# Nanobody edits against a DUF3173 protein

The target was a DUF3173 domain-containing protein from Bacillota.

Target sequence: MSVTICKDDLIEMGYKKYQAISLIRQAKAIMVHQKGCPYYNNKRLGRVPREVVEEILGVSFELEMSGINE

Starting nanobody, numbered sequentially along the chain: QLQLVESGGGLVQPGGSLRLSCAASGFTFSDYIMAWVRQPHGKGLEYIAQILSDGGITYYSDSVKGRFTISRDNAKNTLYLQMNSLKPEDTAMYYCAKSYFESGRIGWYKGQGTQVTVSS

In silico complex, binder last:
């Protein structure tokens, strides 16, 4: 399992193109503004930390709701 | 000073509609995932909807899916929740929530809340 993820990986997982773009953009915003990593302030950078994307996808949000699908 | 001020709650009949608003200040609203959570009286918090910073992805709990719509206007620093087909079990305090990322996890900061009561 790669420690980074890109738009094409997300599309292969079944996300629509616009969803994949939105996830990558959100992960970059987290890295730049909340983790202080200006490296990610780059429109051409296509890979972001996989763990950040997985957190965005609501794995933790759903876990906090007692196992997502209940 | 970070503030989340919810409004638009009230008393409504079953089957009715309400639109909640959350005015955000003290942070760059357009950078953050936002959510709505609710707390029925004497019960725990329930996360019901969330929206990415650009609005590209929304998530809904099964309890509200198809009836509620989360949206945001980044130019006005405002988060919205359109609630349709309201049921008595939707009676709760509704909170706007701002995400933060710390130690590899997303946590939430909630506002003061607005009461929604669905009753005949």
């Amino acid at each position: 399992m790669s420690v980074t993820i890109c738009k094409d990986d997300l599309i292969e997982m079944g996300y629509k193109k616009y969803q994949a773009i939105s996830l990558i953009r959100q992960a970059k915003a987290i890295m730049v503004h909340q983790k202080g990593c200006p490296y990610y302030n780059n429109k051409r950078l296509g890979r972001v930390p996989r763990e950040v994307v997985e957190e965005i996808l609501g794995v933790s949000f759903e876990l906090e709701m007692s196992g997502i699908n209940e | 000073q970070l503030q989340l001020v919810e409004s638009g709650g009230g008393l409504v009949q079953p089957g009715g509609s309400l639109r909640l608003s959350c005015a955000a200040s003290g942070f760059t609203f357009s950078d953050y995932i936002m959510a709505w959570v609710r707390q029925p009286h004497g019960k725990g918090l329930e996360y019901i909807a969330q929206i990415l910073s650009d609005g590209g992805i929304t998530y809904y709990s099964d309890s509200v899916k198809g009836r509620f719509t989360i949206s945001r206007d980044n130019a006005k620093n405002t988060l919205y929740l359109q609630m349709n087909s309201l049921k008595p079990e939707d009676t709760a305090m509704y909170y706007c929530a701002k995400s933060y990322f710390e130690s590899g996890r997303i946590g939430w900061y909630k506002g003061q809340g607005t009461q929604v009561t669905v009753s005949s």

Every structure and outcome here was a computed prediction, and none came from a laboratory measurement.

1. The starting nanobody served as the first template, the best design so far. F101T replaced a ring that lay against target I30, Q34, K35, V52 and E55, at a position with a backbone hydrogen bond to Q34. The variant was expected to be a weaker binder. It had no reliable pose, probably because threonine was too small to cover this patch.

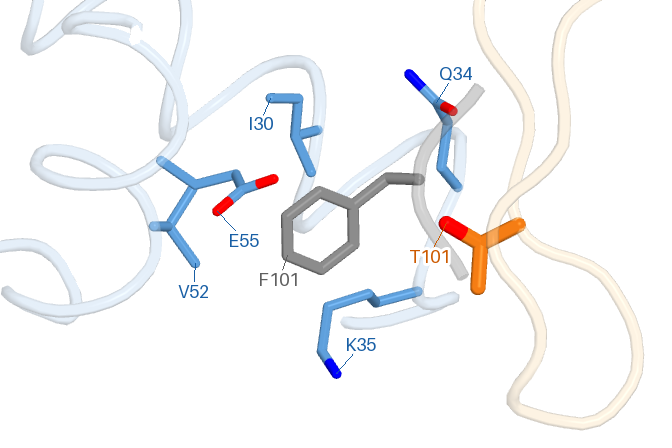
F101T overlaid on the template pose, with the old side chain gray, the new one orange, and target I30, Q34, K35, V52 and E55 blue. These views use one predicted model apiece and draw its polar contacts as dashes; the text goes by what most predictions agree on, which may be fewer bonds.

2. Q50V changed a glutamine that rested against target F61. Predicted binding stayed about the same, and the template was kept. Valine only grazed target V59, suggesting that the original contact contributed little.

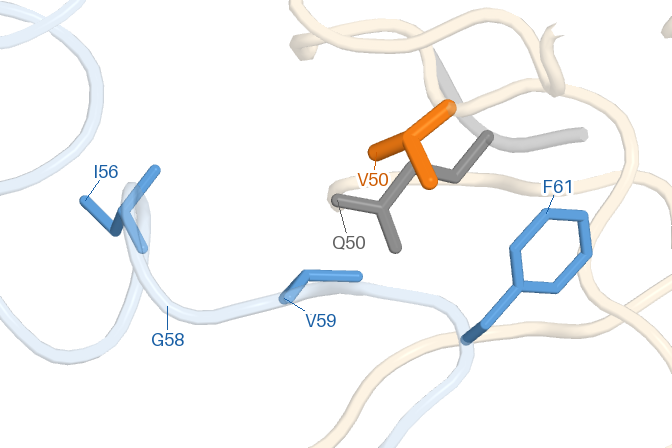
Q50V beside target I56, G58, V59 and F61.

3. Y100L replaced a tyrosine that just brushed target Q34. The edit was predicted to destabilize the complex, and the nanobody could not be placed with confidence. So slight a contact did not explain the loss, though the ring may have supported its own loop.

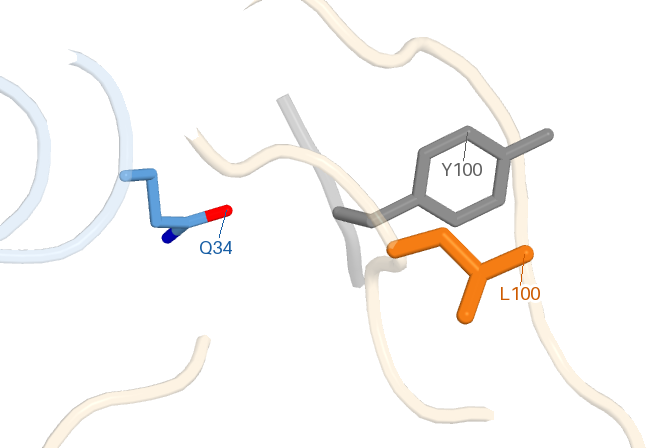
Y100L overlaid on the template pose near target Q34.

4. R105L removed an arginine that lay against target E55 and formed a salt bridge with it. This was expected to hurt. No dependable pose emerged, plausibly because leucine could not pair with the acidic side chain.

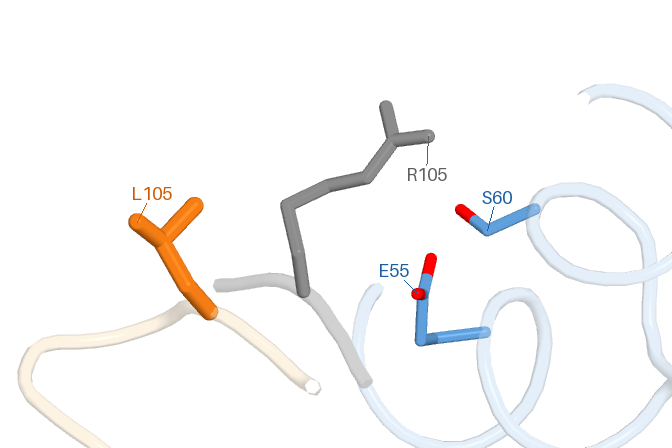
R105L overlaid on the template pose near target E55 and S60.

5. G56S/F101L changed a glycine in faint contact with target S22, along with the ring covering the patch around target I30. The pair was predicted to destabilize the complex, leaving its geometry uncertain. Loss of the ring would fit trial 1, but neither edit was tested alone.

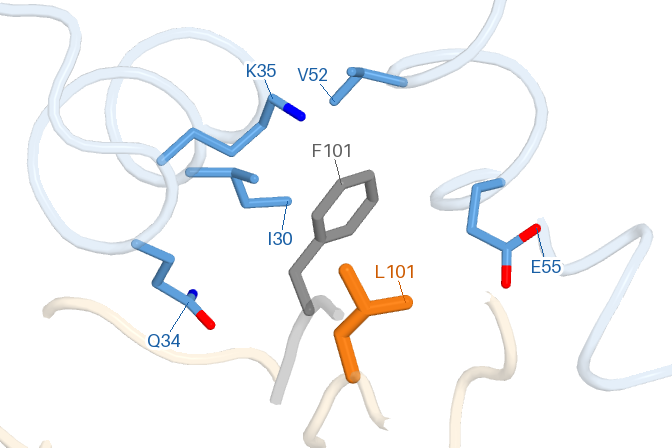
F101L overlaid on the template pose among target I30, Q34, K35, V52 and E55.

6. S53L replaced a serine with both backbone and side-chain hydrogen bonds to target Q26. A weaker binder was expected, and the new contacts could not be trusted. Leucine lacked the hydroxyl and may also have crowded this polar spot.

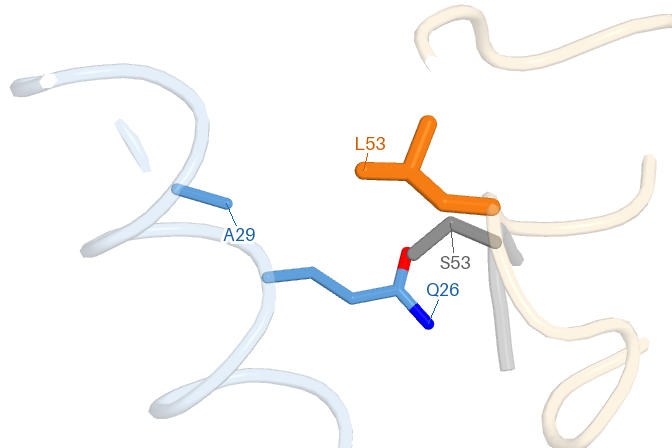
S53L beside target Q26 and A29.

7. D31S/D54F changed two aspartates. Binder D31 touched target H33 and made a backbone hydrogen bond to target Q26. Binder D54 lay against target S22 and R25, hydrogen bonding to the first and forming a salt bridge with the second. Together the edits were expected to hurt, and they gave no reliable pose. Losing D54's polar bonds was a likely cause, though its effect was not isolated.

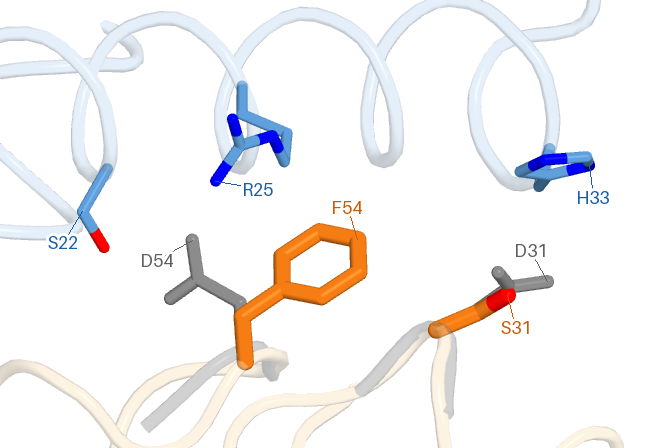
D31S/D54F overlaid on the template pose near target S22, R25 and H33.

8. Y32N replaced a tyrosine resting on target Q34. The result was expected to be a weaker binder, with its placement unresolved. Asparagine probably offered too little reach and surface to stand in for the ring.

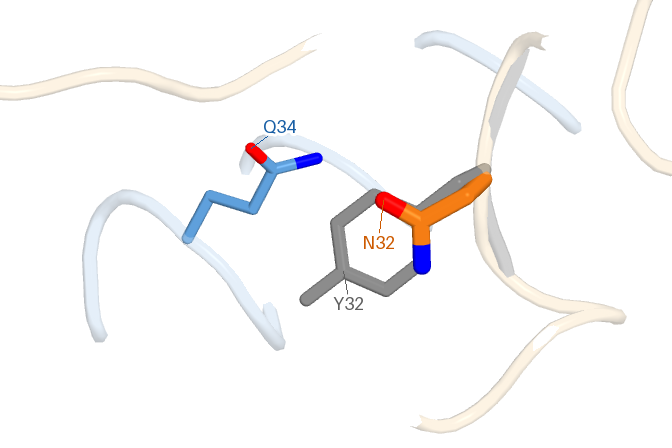
Y32N overlaid on the template pose near target Q34.

9. R105W put tryptophan in place of the arginine paired with target E55. It was predicted to destabilize the complex, and no convincing pose was found. Together with R105L, this suggested that hydrophobic bulk could not substitute for positive charge here.

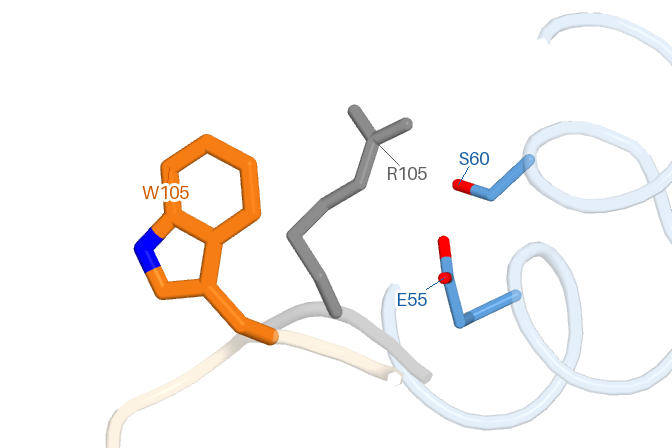
R105W overlaid on the template pose near target E55 and S60.

10. W108F exchanged the tryptophan lying against target F61 for another aromatic residue. The swap was expected to hurt. Phenylalanine's contacts were uncertain, but the larger ring system may have been needed for packing against the target or within the nanobody.

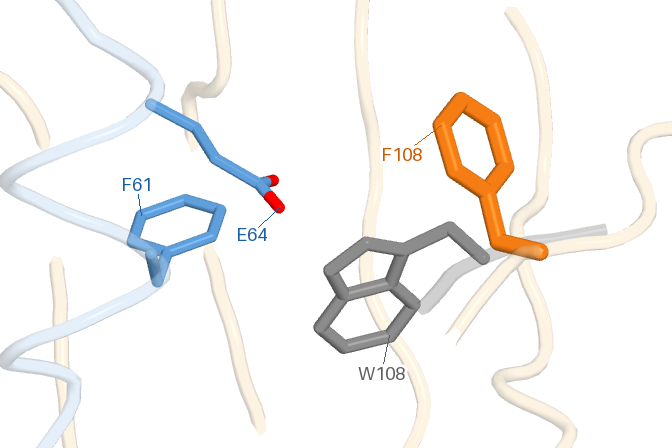
W108F overlaid on the template pose near target F61 and E64.

11. I57N/G107R changed an isoleucine that grazed target Q19 and a glycine with no consistent target contact. The variant was expected to be a weaker binder and had no dependable pose. The sparse original contacts did not explain this, and the two effects could not be separated.

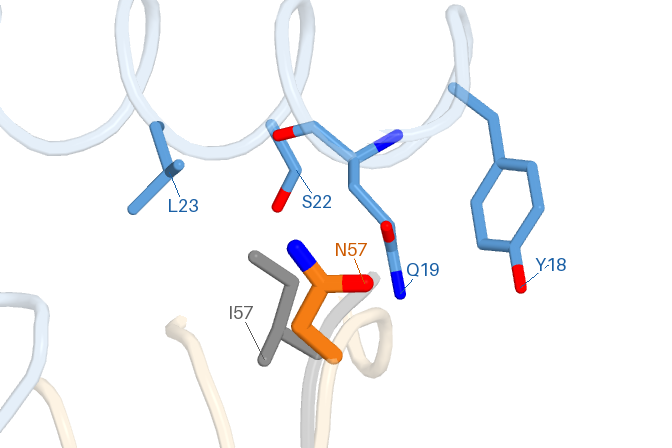
I57N overlaid on the template pose near target Y18, Q19, S22 and L23.

12. G56Q added a side chain where glycine had brushed target S22. It was expected to make little difference, so the starting design remained the template. The pose shifted, with glutamine only skimming target Y18 and S22. Binder D31 gained a hydrogen bond to target H33, and binder I57 settled against target S22, apparently without net benefit.

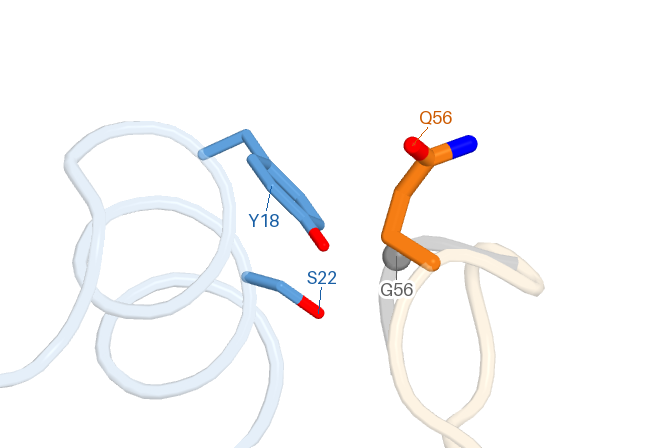
G56Q beside target Y18 and S22.

13. D31I replaced the aspartate that touched target H33 and made a backbone hydrogen bond to target Q26. This variant was expected to be a much stronger binder and became the template. Isoleucine kept both contacts, so they alone did not explain the gain. The pose shifted, however, leaving binder I57 against target Q19 and L23, and binder W108 against target V59. A nonpolar side chain may have suited the face of H33 better and allowed a closer overall fit.

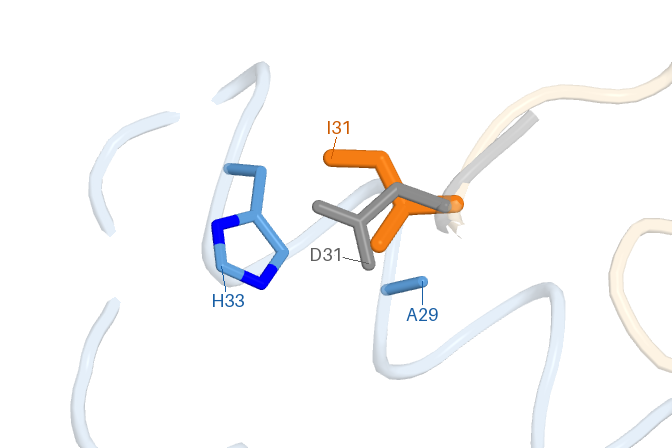
D31I beside target A29 and H33.

14. I57F, made on the D31I template, replaced the isoleucine now lying against target Q19 and L23. It was predicted to stabilize the complex and was carried forward. Phenylalanine kept those neighbors, reached target Y15 and L57, and added a backbone hydrogen bond to target S22. The broader ring probably filled this largely hydrophobic patch more completely.

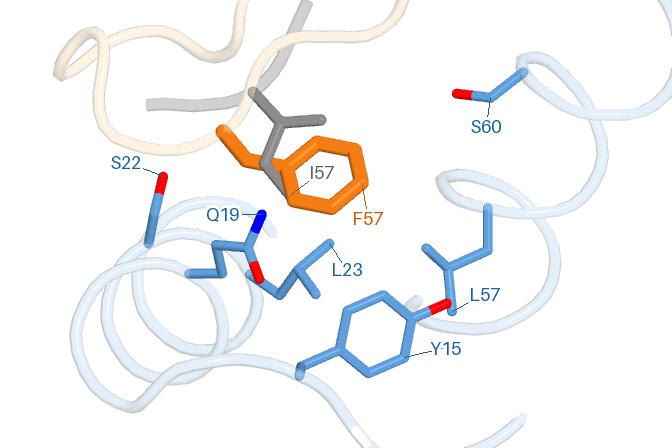
I57F among target Y15, Q19, S22, L23, L57 and S60.

15. W108F was tried again on the D31I/I57F template, where the tryptophan rested on target V59. The edit was expected to hurt badly, and no reliable pose remained. A loss in both settings suggested that tryptophan's size or shape mattered whichever target residue it met.

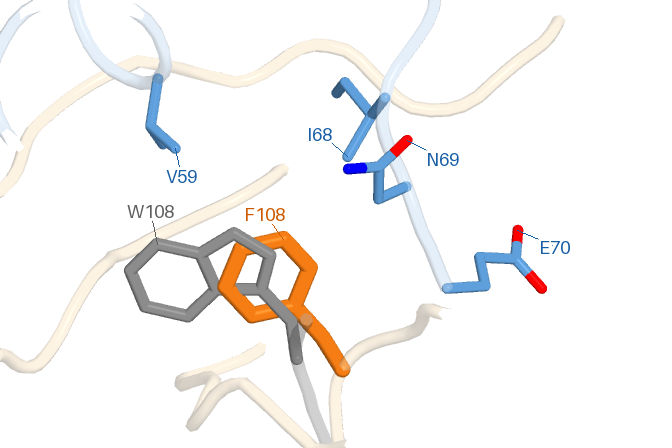
W108F overlaid on the template pose near target V59, I68, N69 and E70.

16. F101Y/G107R changed the ring against target I30, Q34, K35 and E55, plus a glycine that still lacked a steady target contact. The pair was expected to help and was kept. Tyrosine preserved that packing and the backbone hydrogen bond to Q34, while arginine found no consistent partner. These contacts did not explain the gain, and neither edit could be credited alone.

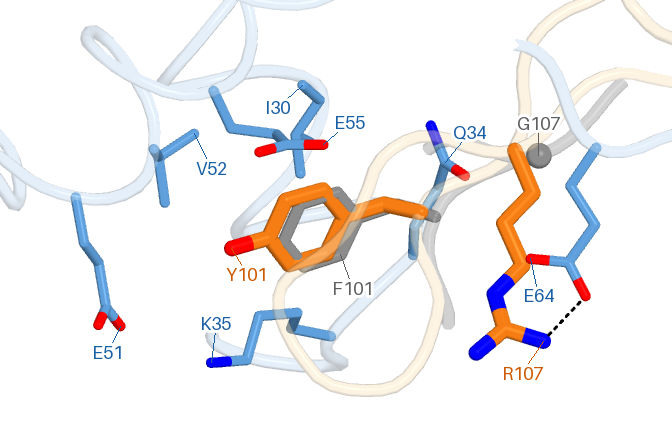
F101Y/G107R with target I30, Q34, K35, E51, V52, E55 and E64.

The best design overall carried D31I/I57F/F101Y/G107R. It had a confidently predicted interface and was expected to be a much stronger binder than the starting nanobody.

Final sequence: QLQLVESGGGLVQPGGSLRLSCAASGFTFSIYIMAWVRQPHGKGLEYIAQILSDGGFTYYSDSVKGRFTISRDNAKNTLYLQMNSLKPEDTAMYYCAKSYYESGRIRWYKGQGTQVTVSS

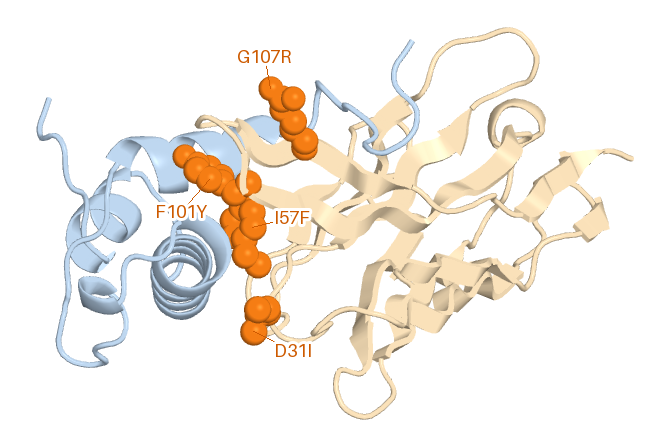
The whole final complex, with the target pale blue, the binder pale orange and the D31I/I57F/F101Y/G107R side chains as orange spheres.

The predictions favored aromatic rings on two patches of this largely helical site. Binder position 101 suited phenylalanine or tyrosine against target I30, Q34, K35 and E55, and position 57 suited phenylalanine against target Y15, Q19, L23 and L57. Isoleucine at binder position 31, beside target H33, gave the largest predicted gain. Binder I33, L52 and I106 added nonpolar packing around target L23, Q26 and I56, but were never varied.

They also favored keeping the polar contacts: a small hydrogen-bonding residue at binder position 53 for target Q26 and, less certainly, aspartate at 54 for target S22 and R25. Arginine suited binder position 105, where its salt bridge was with target E55 at the start and target E62 at the end.

The predictions argued against shrinking or removing the rings at binder positions 32, 100, 101 and 108, even where direct contact was light, and against bulky hydrophobic residues at 53, 105 and probably 54. Binder positions 50 and 56 each tolerated the one edit tested alone there, with no predicted gain.